# What Does an Acidic Protein Surface Ask of an Antibody?

The antibody covers a patch of helix and loop on its target, a cytoplasmic protein from the red alga Rhodosorus marinus. Much of this patch is acidic, with small and greasy helix residues on one side and an exposed tryptophan on the other.

Target: MVGVVITIRLIRDFEYRNVKLMVMRDVDLSCSGAELKANILKRIAEESVFVTLRRSDLNTLKIHQLSAHQYKDQNLVVNLDRDDWVIEDSDRLEDKGVSAEAEISFYNNDAYWSFKQNPVVKW

Starting antibody, heavy and light variable domains: VH: QVQLQQSGPELVKPGASVKISCKASGYTFTYYTMNWVKQRPGQGLEWIGRIFLYYGEINYSEKFKGKATLTADKSSSTAYMHLSSLTSVDSAVYFCARGSSSGSSAGRMDYWGQGTSVTVSS VL: DILLTQSPAILSVSPGERVSLSCRASQSVTVLLHWYQQRTNGSPRPLIKYAAVLESGIPSRFSGSGSGTDFTLNINSVESEDIADYFCQQADKTSTTFGAGTKLELK

In silico complex, binder last:
């Protein structure tokens, strides 16, 4: 199976929009949310560009947008409209609708719910 | 920060019931599963079940269906486990543990309570 | 149910030794396998997630490997504070199971 390219939006802060992008190449869409998280966390631990994220307790994957369904609110680093787009550990990426060019947010769940209650960006 | 505080030790007679509490603080209670785990002395861990209030879901291990009943109170952020018809094999330490994922999966358990000892003696 | 078989049941070591603890699953769990440390009279402590990712604050002497059915927890130079029980856990969508544990003790 030929893998696809997806982009991971690593979110340190929703309000100040501290986001780093991680390009994932050769992604097998039959893999699980857990396999994706494990790969992302390994790269965060190993690559110096991600050092500022190592204490952020990133734990939740959620589809931000798909190539056919771009998210309209470009001021938000996370999609607030589709809570059914959370990818659980045992979900297969393709079963959740992930395809080539998808953008997937990776963030701290407590911070997400706190932000969603009052989604005011500060820059 | 995240804390799970369990109720104190229980000494009960065979045939009785107990209700163990687990009060959560430091996070939004309804957005995480709460799991219950049994540990008999010198033995491993047995998953009993979990409750997830966001979706209104409760799942039990097959071994504990009919033995354990899980409930929770959103307003006090407290999970409860009721154990019925107690016998000596129910003597154990019981833990509550928060699931680490935001979904309905049991998941990795990232924060654990201190444990509640239940002793069933005649 | 998925059975997790941990071996050895008891492992006696001296400080500074390298040890490996085994966890075998009765069917593939992919990387959905987590490790916990439990000291005497304590609660389980998260140690390794997704087979190989260290939890925050865990010393680098700990490492995990494996996928599918065969998993290993390594301690590359045992310290006295590592004396504890170690449990593996598989987490499926609807249920989870734990291994019986490995007791790590001093010689």
């Amino acid at each position: 199976m030929v893998g696809v390219v997806i982009t991971i939006r690593l979110i340190r802060d929703f309000e100040y929009r501290n986001v780093k992008l991680m390009v994932m190449r050769d992604v097998d869409l039959s893999c699980s949310g857990a396999e994706l998280k494990a790969n992302i966390l390994k790269r965060i631990a190993e690559e110096s560009v991600f050092v500022t994220l190592r204490r952020s307790d990133l734990n939740t994957l959620k589809i931000h947008q798909l190539s056919a369904h771009q998210y309209k609110d470009q001021n938000l680093v996370v999609n607030l409209d589709r809570d059914d787009w959370v990818i659980e550990d045992s979900d297969r990426l393709e079963d959740k609708g992930v395809s080539a060019e998808a953008e997937i947010s990776f963030y701290n769940n407590d911070a997400y719910w706190s932000f969603k209650q009052n989604p005011v960006v500060k820059w | 920060q995240v804390q799970l505080q369990q109720s104190g030790p229980e000494l009960v007679k065979p045939g009785a019931s107990v209700k163990i509490s687990c009060k959560a603080s430091g996070y939004t209670f309804t957005y995480y599963t709460m799991n219950w785990v049994k540990q008999r002395p010198g033995q491993g861990l047995e998953w009993i079940g979990r409750i997830f209030l966001y979706y209104g879901e409760i799942n039990y291990s097959e071994k504990f269906k009919g033995k354990a009943t899980l409930t929770a109170d959103k307003s006090s952020s407290t999970a409860y486990m009721h154990l019925s018809s107690l016998t000596s094999v129910d003597s154990a330490v019981y833990f509550c543990a928060r699931g680490s994922s935001s979904g309905s999966s049991a998941g990795r358990m990232d924060y654990w309570g201190q444990g509640t000892s239940v002793t069933v003696s005649s | 149910d998925i059975l997790l078989t941990q071996s050895p049941a008891i492992l006696s070591v001296s400080p500074g030794e390298r040890v490996s603890l085994s966890c075998r699953a009765s069917q593939s769990v992919t990387v959905l396998l987590h490790w916990y440390q439990q000291r005497t009279n304590g609660s389980p402590r998260p140690l390794i997630k997704y087979a190989a990712v260290l939890e925050s604050g865990i010393p680098s002497r700990f490492s995990g490997s494996g996928s599918g059915t065969d998993f290993t927890l390594n301690i590359n130079s045992v310290e006295s504070e590592d004396i504890a029980d170690y449990f593996c856990q598989q987490a499926d969508k609807t249920s989870t199971t734990f291994g019986a544990g490995t007791k790590l003790e001093l010689k």

All structures and outcomes here are computed; no assay has tested any of them. Numbering simply counts along each chain, so it differs from standard antibody schemes.

In the starting model, the light chain covers target helix residues Ala34 to Leu41, and the heavy chain reaches target Glu88, Asn109, Asp110 and Trp113. Each mutant is built on the current lead, the best design so far, and takes its place only if it is predicted to bind better.

## Heavy-chain Gly103His, light-chain Leu32Tyr and Tyr50Lys

Problem: Heavy-chain Gly103 only grazes target Glu88. Light-chain Leu32 rests on target Ala34, Asp89 and Ser90. Light-chain Tyr50 covers target Ala34, Lys37, Ala38 and Leu41 and hydrogen-bonds to Asp89. Would these three replacements tighten or loosen the grip on the target?

Solution: Loosen it, by a large predicted margin; the current lead stays. The model cannot place the mutant reliably, so no new contacts can be read. Lysine lacks tyrosine's aromatic ring, a plausible part of the loss, but the three replacements are not separated.

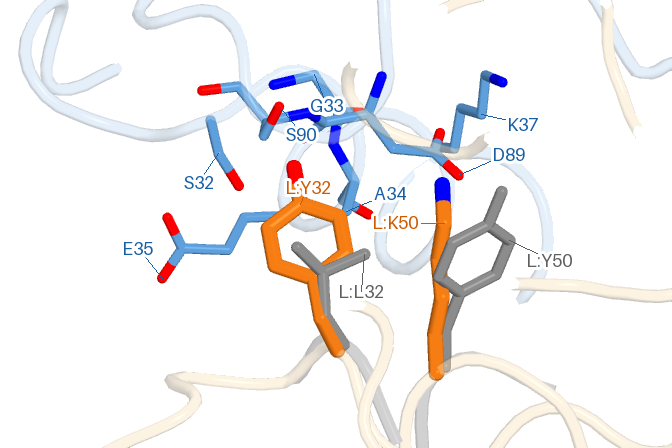
Light-chain Tyr50Lys and Leu32Tyr near target Ala34, Lys37, Asp89 and Ser90, laid onto the earlier design's pose, with old side chains gray, new ones orange and target residues blue. Here and below, any dashes link polar atoms that lie close in one sampled model; a bond that most other predictions lack is treated as absent in the text.

## Light-chain Thr30Ser and Val53Tyr

Problem: Light-chain Thr30 leans on target Glu35, and light-chain Val53 sits against target Leu41. Up, down, or flat: predicted binding after both replacements?

Solution: Down, and far down; the current lead stays. Ser30 hydrogen-bonds to target Glu35 and Tyr53 still touches Leu41, though light-chain Tyr50 loses Ala38. Tyr53 may be too bulky beside this helix, but the contacts do not explain so large a drop.

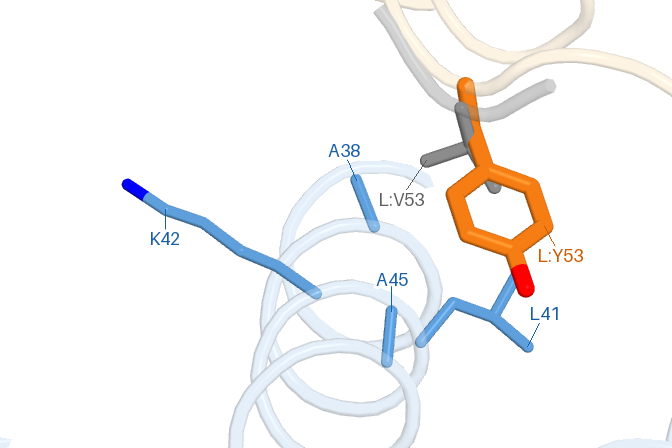
Light-chain Val53Tyr near target Ala38, Leu41, Lys42 and Ala45.

## Heavy-chain Tyr31Val and light-chain Tyr50His

Problem: Heavy-chain Tyr31 lies against target Trp113. Light-chain Tyr50 spans the helix from Ala34 to Leu41 and hydrogen-bonds to Asp89. Where is this mutant predicted to land relative to the current lead?

Solution: Far below it; the lead is unchanged. Again the model finds no dependable placement. Histidine's smaller ring probably covers less of the helix than tyrosine's, though Val31 may share the blame.

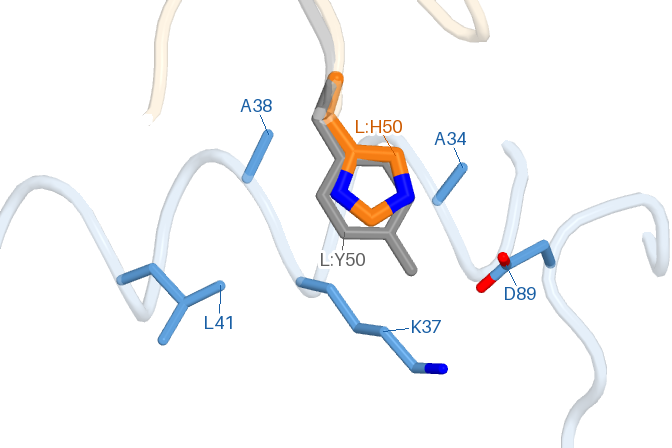
Light-chain Tyr50His near target Ala34, Lys37, Ala38, Leu41 and Asp89, laid onto the earlier design's pose.

## Heavy-chain Ser102Glu and light-chain Tyr50Trp

Problem: Heavy-chain Ser102 touches target Asn109, while light-chain Tyr50 holds its broad helix contact and its bond to Asp89. Would a glutamate and a tryptophan here tighten or loosen the predicted grip?

Solution: Loosen it greatly; the current lead stays. Trp50 keeps every listed contact of Tyr50. Glu102 reaches target Trp113 but sits close to Asp83, where two negative charges likely repel. Light-chain Val31 and Val53 also lose contacts, with Ala34 and Leu41 respectively.

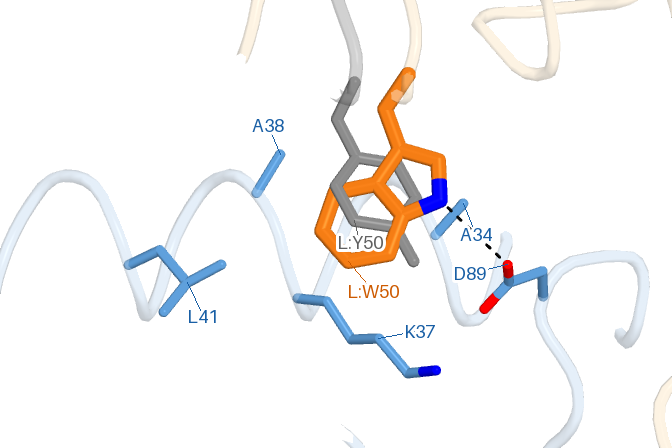
Light-chain Tyr50Trp near target Ala34, Lys37, Ala38, Leu41 and Asp89.

## Heavy-chain Tyr31Ser and Ser104Phe

Problem: Heavy-chain Tyr31 rests on target Trp113. Heavy-chain Ser104 hydrogen-bonds to target Glu88 through its own backbone. Up, down, or flat: predicted binding after both?

Solution: Flat; the current lead stays. Ser31 still touches Trp113, and Phe104 keeps the backbone bond, which does not depend on a particular side chain. Heavy-chain Tyr54 gains a hydrogen bond to target Asp83, while light-chain Tyr50 loses Ala38 and Leu41.

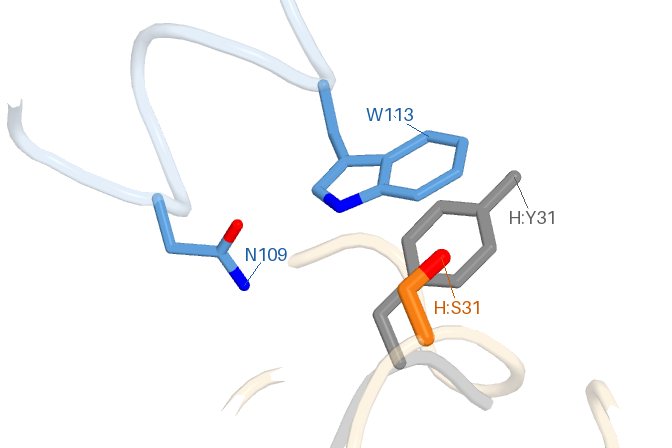
Heavy-chain Tyr31Ser near target Asn109 and Trp113.

## Light-chain Leu32Tyr and Lys93Tyr

Problem: Light-chain Leu32 fills a spot beside target Ala34, Asp89 and Ser90, and light-chain Lys93 forms a salt bridge with target Asp91. Where does the mutant with two new tyrosines land, by prediction, relative to the current lead?

Solution: Below it; the lead stays. The antibody settles in a different pose, with Tyr32 against target Asp84, Trp85 and Lys96 and Tyr93 against Asp81. Tyrosine cannot replace lysine's positive charge, which may be part of the cost.

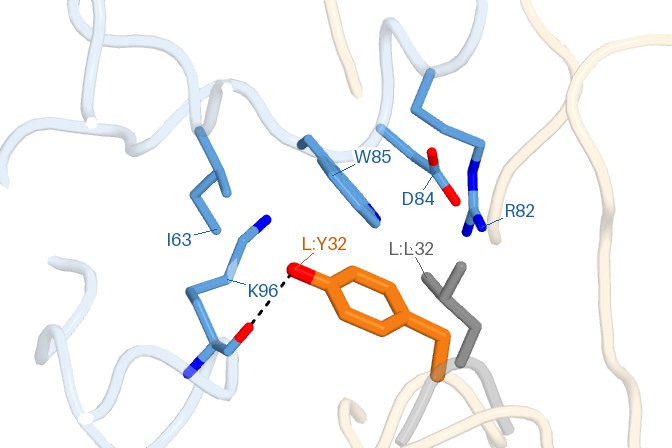
Light-chain Leu32Tyr near target Ile63, Arg82, Asp84, Trp85 and Lys96, with the old binder laid onto the new pose.

## Light-chain Val31Ile, Leu32Ala and Lys49Arg

Problem: Light-chain Val31 touches target Ala34 and Glu35, Leu32 touches Ala34, Asp89 and Ser90, and framework residue Lys49 just brushes Leu41. Would these replacements tighten or loosen the predicted grip?

Solution: Loosen it, by a wide margin; the current lead stays. Ile31 keeps its neighbors, and Arg49 only brushes Leu41 and Asp57. Ala32 holds no lasting contact, probably because its side chain is too short, making it the likeliest source of the loss.

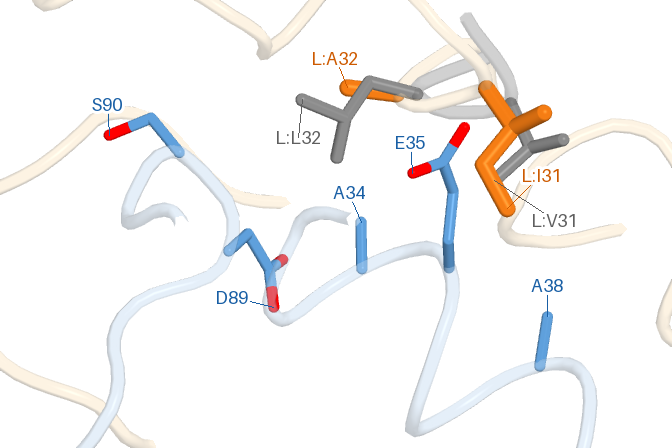
Light-chain Val31Ile and Leu32Ala near target Ala34, Glu35, Ala38, Asp89 and Ser90.

## Heavy-chain Thr28Ser and light-chain Thr96Ser

Problem: Heavy-chain Thr28 skims target Asp110; light-chain Thr96 has no lasting target contact. Up, down, or flat: predicted binding after these two small replacements?

Solution: Up, and this mutant becomes the current lead. Ser28 hydrogen-bonds to target Asp110 through its backbone and also through its side chain, and heavy-chain Tyr31 gains a backbone hydrogen bond to Asn109. Serine's smaller size may let the loop sit closer. Ser96 still touches nothing, so its share is unclear.

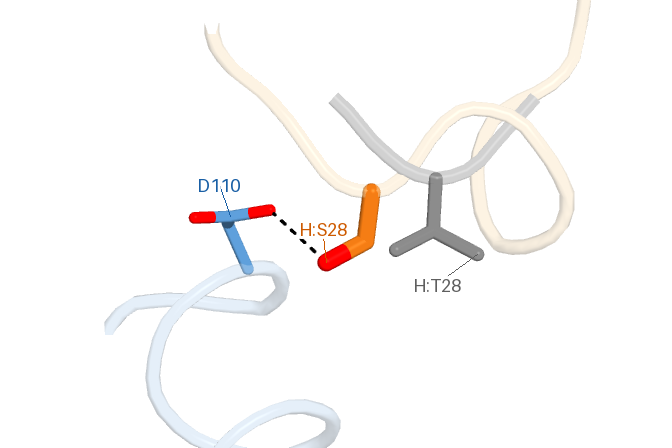
Heavy-chain Thr28Ser near target Asp110.

## Heavy-chain Ser100Asn and light-chain Thr30Ser

Problem: In this lead, heavy-chain Ser100 barely meets target Asn59, and light-chain Thr30 leans on target Glu35. Where is the mutant predicted to land relative to the current lead?

Solution: Above it, so it becomes the new lead. Asn100 hydrogen-bonds to target Asp57 and Asn59, plausibly because its longer polar side chain reaches them. Ser30 hydrogen-bonds to Glu35. Nearby, heavy-chain Arg98 gains a salt bridge with Asp57, and Ser102 bonds to Lys37 and to the backbone of Ile87.

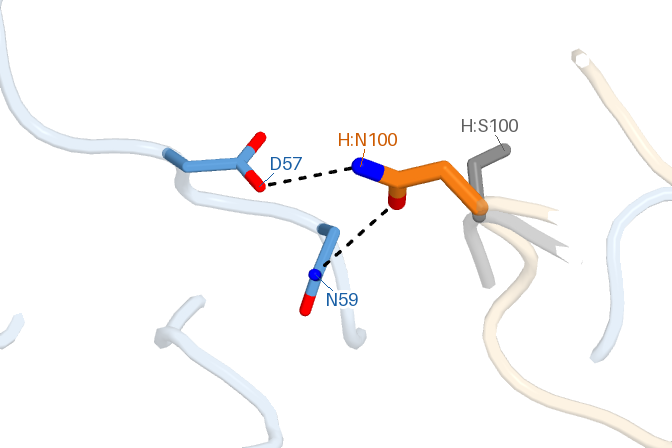
Heavy-chain Ser100Asn near target Asp57 and Asn59.

## Heavy-chain Asn100Asp and Ser101Arg

Problem: Heavy-chain Asn100 now bonds to target Asp57 and Asn59, and heavy-chain Ser101 lightly touches Asn59 and Asp89. Would an acid at 100 and a base at 101 tighten or loosen the predicted grip?

Solution: Loosen it; the current lead stays. Arg101 forms a salt bridge with target Glu88, but Asp100 only grazes Asn59, and its negative charge is likely unwelcome near Asp57. Contacts also vanish at heavy-chain Ser28, Tyr31 and Arg98.

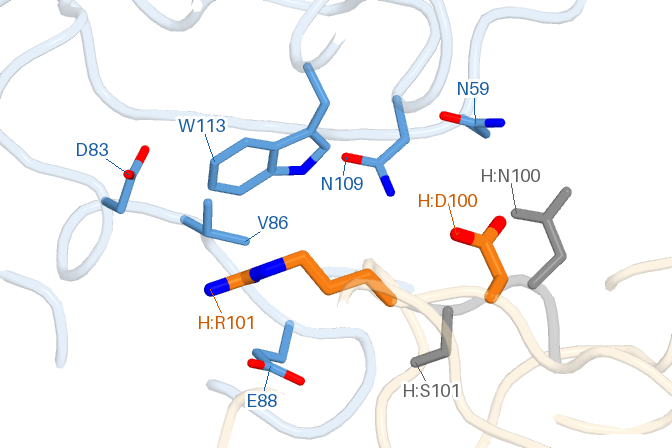
Heavy-chain Ser101Arg and Asn100Asp near target Asn59, Asp83, Val86, Glu88, Asn109 and Trp113, with the old binder laid onto the new pose.

## Heavy-chain Tyr27Lys and Gly103Ser

Problem: Heavy-chain Tyr27 slightly touches target Asp110, and heavy-chain Gly103 slightly touches Glu88. Up, down, or flat: predicted binding after both?

Solution: Flat; the current lead stays. Ser103 rests more firmly on Glu88, but Lys27 merely grazes Ser114. Ser28 loses its backbone bond to Asp110, Arg98 its salt bridge with Asp57, and Asn100 its contact with Asn59. Gains and losses may roughly cancel.

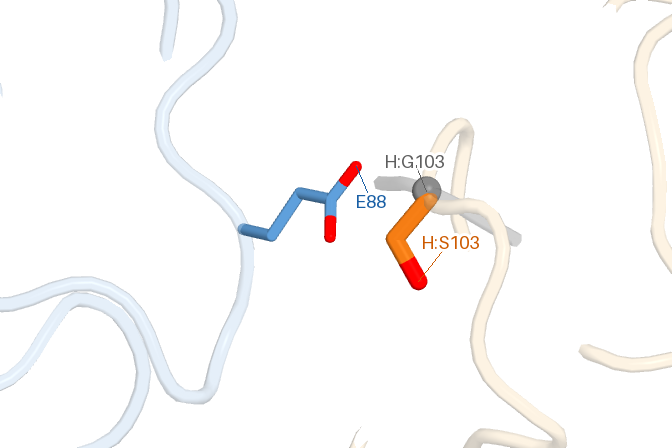
Heavy-chain Gly103Ser near target Glu88.

## Heavy-chain Tyr31Ala and light-chain Tyr50His

Problem: Heavy-chain Tyr31 now bonds to target Asn109 through its backbone and touches Trp113. Light-chain Tyr50 keeps its helix contacts and its bond to Asp89. Where does this mutant land, by prediction, relative to the current lead?

Solution: Far below it; the lead stays. No trustworthy placement emerges. Histidine's smaller ring is again a plausible weakness, but this pair alone cannot separate it from Ala31.

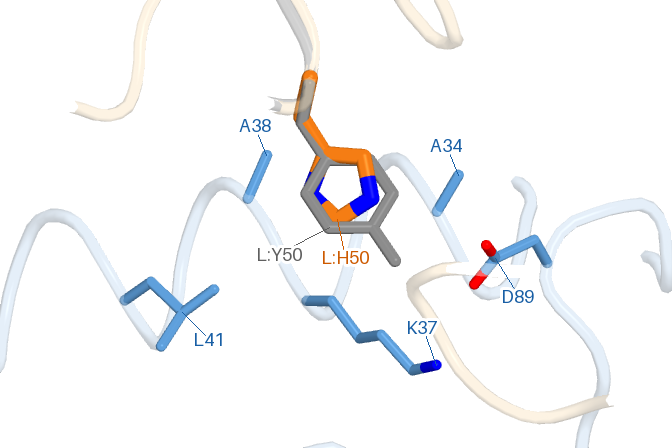
Light-chain Tyr50His near target Ala34, Lys37, Ala38, Leu41 and Asp89, laid onto the earlier design's pose.

## Heavy-chain Tyr32Lys and light-chain Tyr50Glu

Problem: Heavy-chain Tyr32 hydrogen-bonds to target Asn59 and Asp110 and lies against Asn109 and Asp110. Light-chain Tyr50 does its usual work on the helix and Asp89. Would two charged replacements tighten or loosen the predicted grip?

Solution: Loosen it, by a large margin; the current lead stays. The model offers no reliable pose. Probably neither charged chain makes up for a lost aromatic ring, but the two sites are not separated.

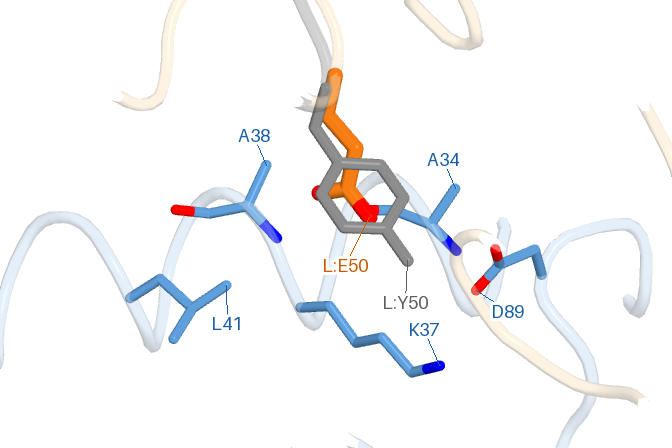
Light-chain Tyr50Glu near target Ala34, Lys37, Ala38, Leu41 and Asp89, laid onto the earlier design's pose.

## Heavy-chain Tyr31Ala and light-chain Lys93Gly

Problem: Heavy-chain Tyr31 bonds to target Asn109 by its backbone and touches Trp113; light-chain Lys93 lies loosely near Glu88 and Ser90. Up, down, or flat: predicted binding after both?

Solution: Down; the current lead stays. Ala31 keeps both of Tyr31's contacts, whereas Gly93 touches nothing. Losing a positive charge near acidic Glu88 may hurt. Target Asp57 also loses its links to heavy-chain Arg98 and Asn100.

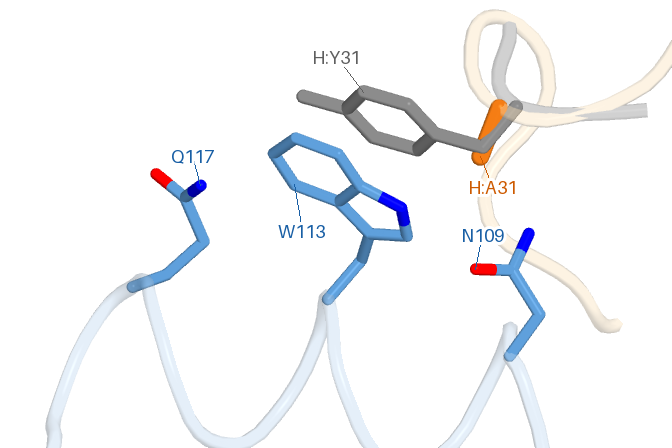
Heavy-chain Tyr31Ala near target Asn109, Trp113 and Gln117.

## Heavy-chain Tyr27Gln, Tyr31Leu and Tyr54Leu

Problem: Heavy-chain Tyr27 grazes target Asp110, Tyr31 bonds to Asn109 by its backbone and touches Trp113, and Tyr54 also touches Trp113. Where is the mutant without these three tyrosines predicted to land relative to the current lead?

Solution: On par with it; the lead stays. Leu31 and Leu54 keep the listed contacts, probably because greasy leucine also suits tryptophan. Gln27 touches nothing lasting. Light-chain Leu32 gains Ser90, while heavy-chain Ser28, Tyr32 and Arg98 each lose a contact.

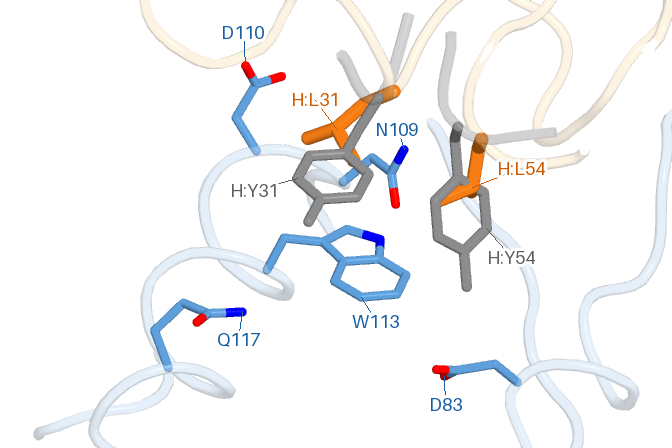
Heavy-chain Tyr31Leu and Tyr54Leu near target Asp83, Asn109, Asp110, Trp113 and Gln117.

## Heavy-chain Tyr55Lys, Ser101Gly and Ser102Gly

Problem: Heavy-chain Tyr55 has no lasting target contact. Ser101 grazes target Asn59 and Asp89. Ser102 bonds to Lys37 and the backbone of Ile87 and touches Thr60. Would these replacements tighten or loosen the predicted grip?

Solution: Tighten it, and the mutant becomes the current lead. Lys55 forms a salt bridge with target Glu88, a likely benefit of opposite charges. Gly101 forms a backbone-to-backbone hydrogen bond with Asp89, and Ser104 regains its backbone bond to Glu88. Gly102 makes only light contacts, and Asn100 loses its bonds to Asp57 and Asn59. The three replacements cannot be ranked.

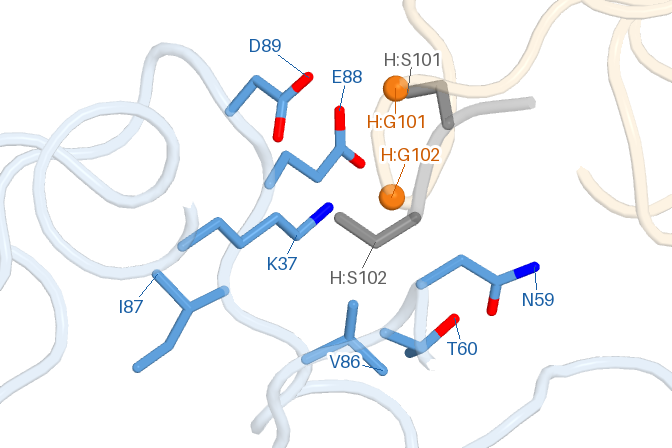
Heavy-chain Ser102Gly and Ser101Gly near target Lys37, Asn59, Thr60, Val86, Ile87, Glu88 and Asp89.

## Heavy-chain Lys55Gly and Asn100Phe

Problem: Heavy-chain Lys55 holds its salt bridge with target Glu88, and heavy-chain Asn100 rests on Asn59. Up, down, or flat: predicted binding after both?

Solution: Down, by a large margin; the current lead stays. Gly55 has no charge to offer Glu88, a likely part of the loss. Phe100 still touches Asn59, but Tyr32 loses its bond to Asn59, Gly101 its bond to Asp89, and Ser104 its backbone bond to Glu88.

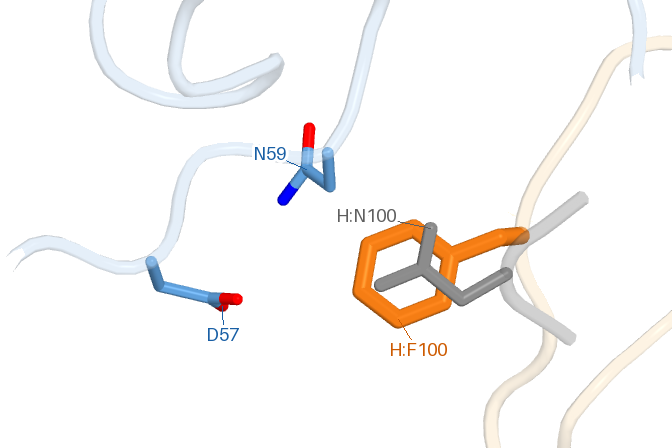
Heavy-chain Asn100Phe near target Asp57 and Asn59.

## Which design leads at the end?

The best design is the mutant with heavy-chain Lys55, Gly101 and Gly102, which also carries heavy-chain Ser28 and Asn100 and light-chain Ser30 and Ser96. It is predicted to bind far better than the starting antibody.

Final antibody, heavy and light variable domains: VH: QVQLQQSGPELVKPGASVKISCKASGYSFTYYTMNWVKQRPGQGLEWIGRIFLYKGEINYSEKFKGKATLTADKSSSTAYMHLSSLTSVDSAVYFCARGNGGGSSAGRMDYWGQGTSVTVSS VL: DILLTQSPAILSVSPGERVSLSCRASQSVSVLLHWYQQRTNGSPRPLIKYAAVLESGIPSRFSGSGSGTDFTLNINSVESEDIADYFCQQADKTSSTFGAGTKLELK

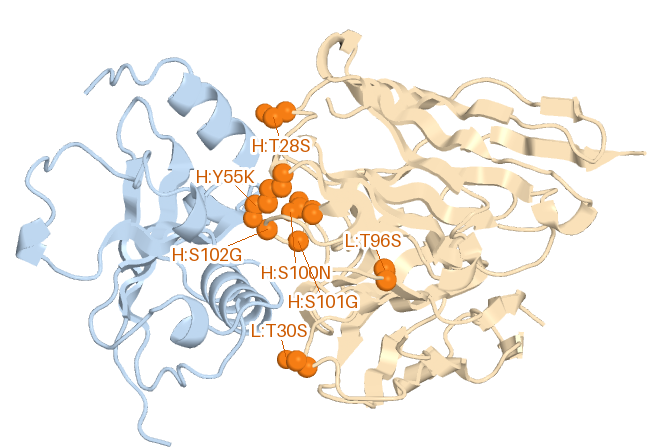
The whole final complex, with the target pale blue, the binder pale orange and the side chains that differ from the start shown as orange spheres.

## What does this target want from a binder?

The predictions favor a tyrosine at light-chain 50, against the target helix and Asp89. Lysine, histidine, tryptophan and glutamate there all accompany large drops, though never alone. Light-chain 32 favors leucine: alanine and tyrosine both fare worse, again in company. Light-chain 53 probably prefers a small greasy residue, since Ser30, the partner of the failed Tyr53, later appears in an improved design.

Positive charge suits the acidic loop. Lysine is favored at heavy-chain 55, facing Glu88, and at light-chain 93, near Glu88 and Asp91, though every test of either site includes other changes. Acids look risky at heavy-chain 100 and 102, close to target Asp57 and Asp83. Asparagine at 100 and glycines at 101 and 102 belong to the best design.

Heavy-chain Tyr32, which meets Asn59, Asn109 and Asp110, seems worth keeping, on the evidence of one paired test. Heavy-chain 31 is more forgiving: serine and leucine each appear in mutants that match the lead, and its bond to Asn109 comes from the backbone. Above all, the predictions favor keeping the light chain's greasy and aromatic hold on the helix while adding positive charge or fitted polar contacts around the acidic loop.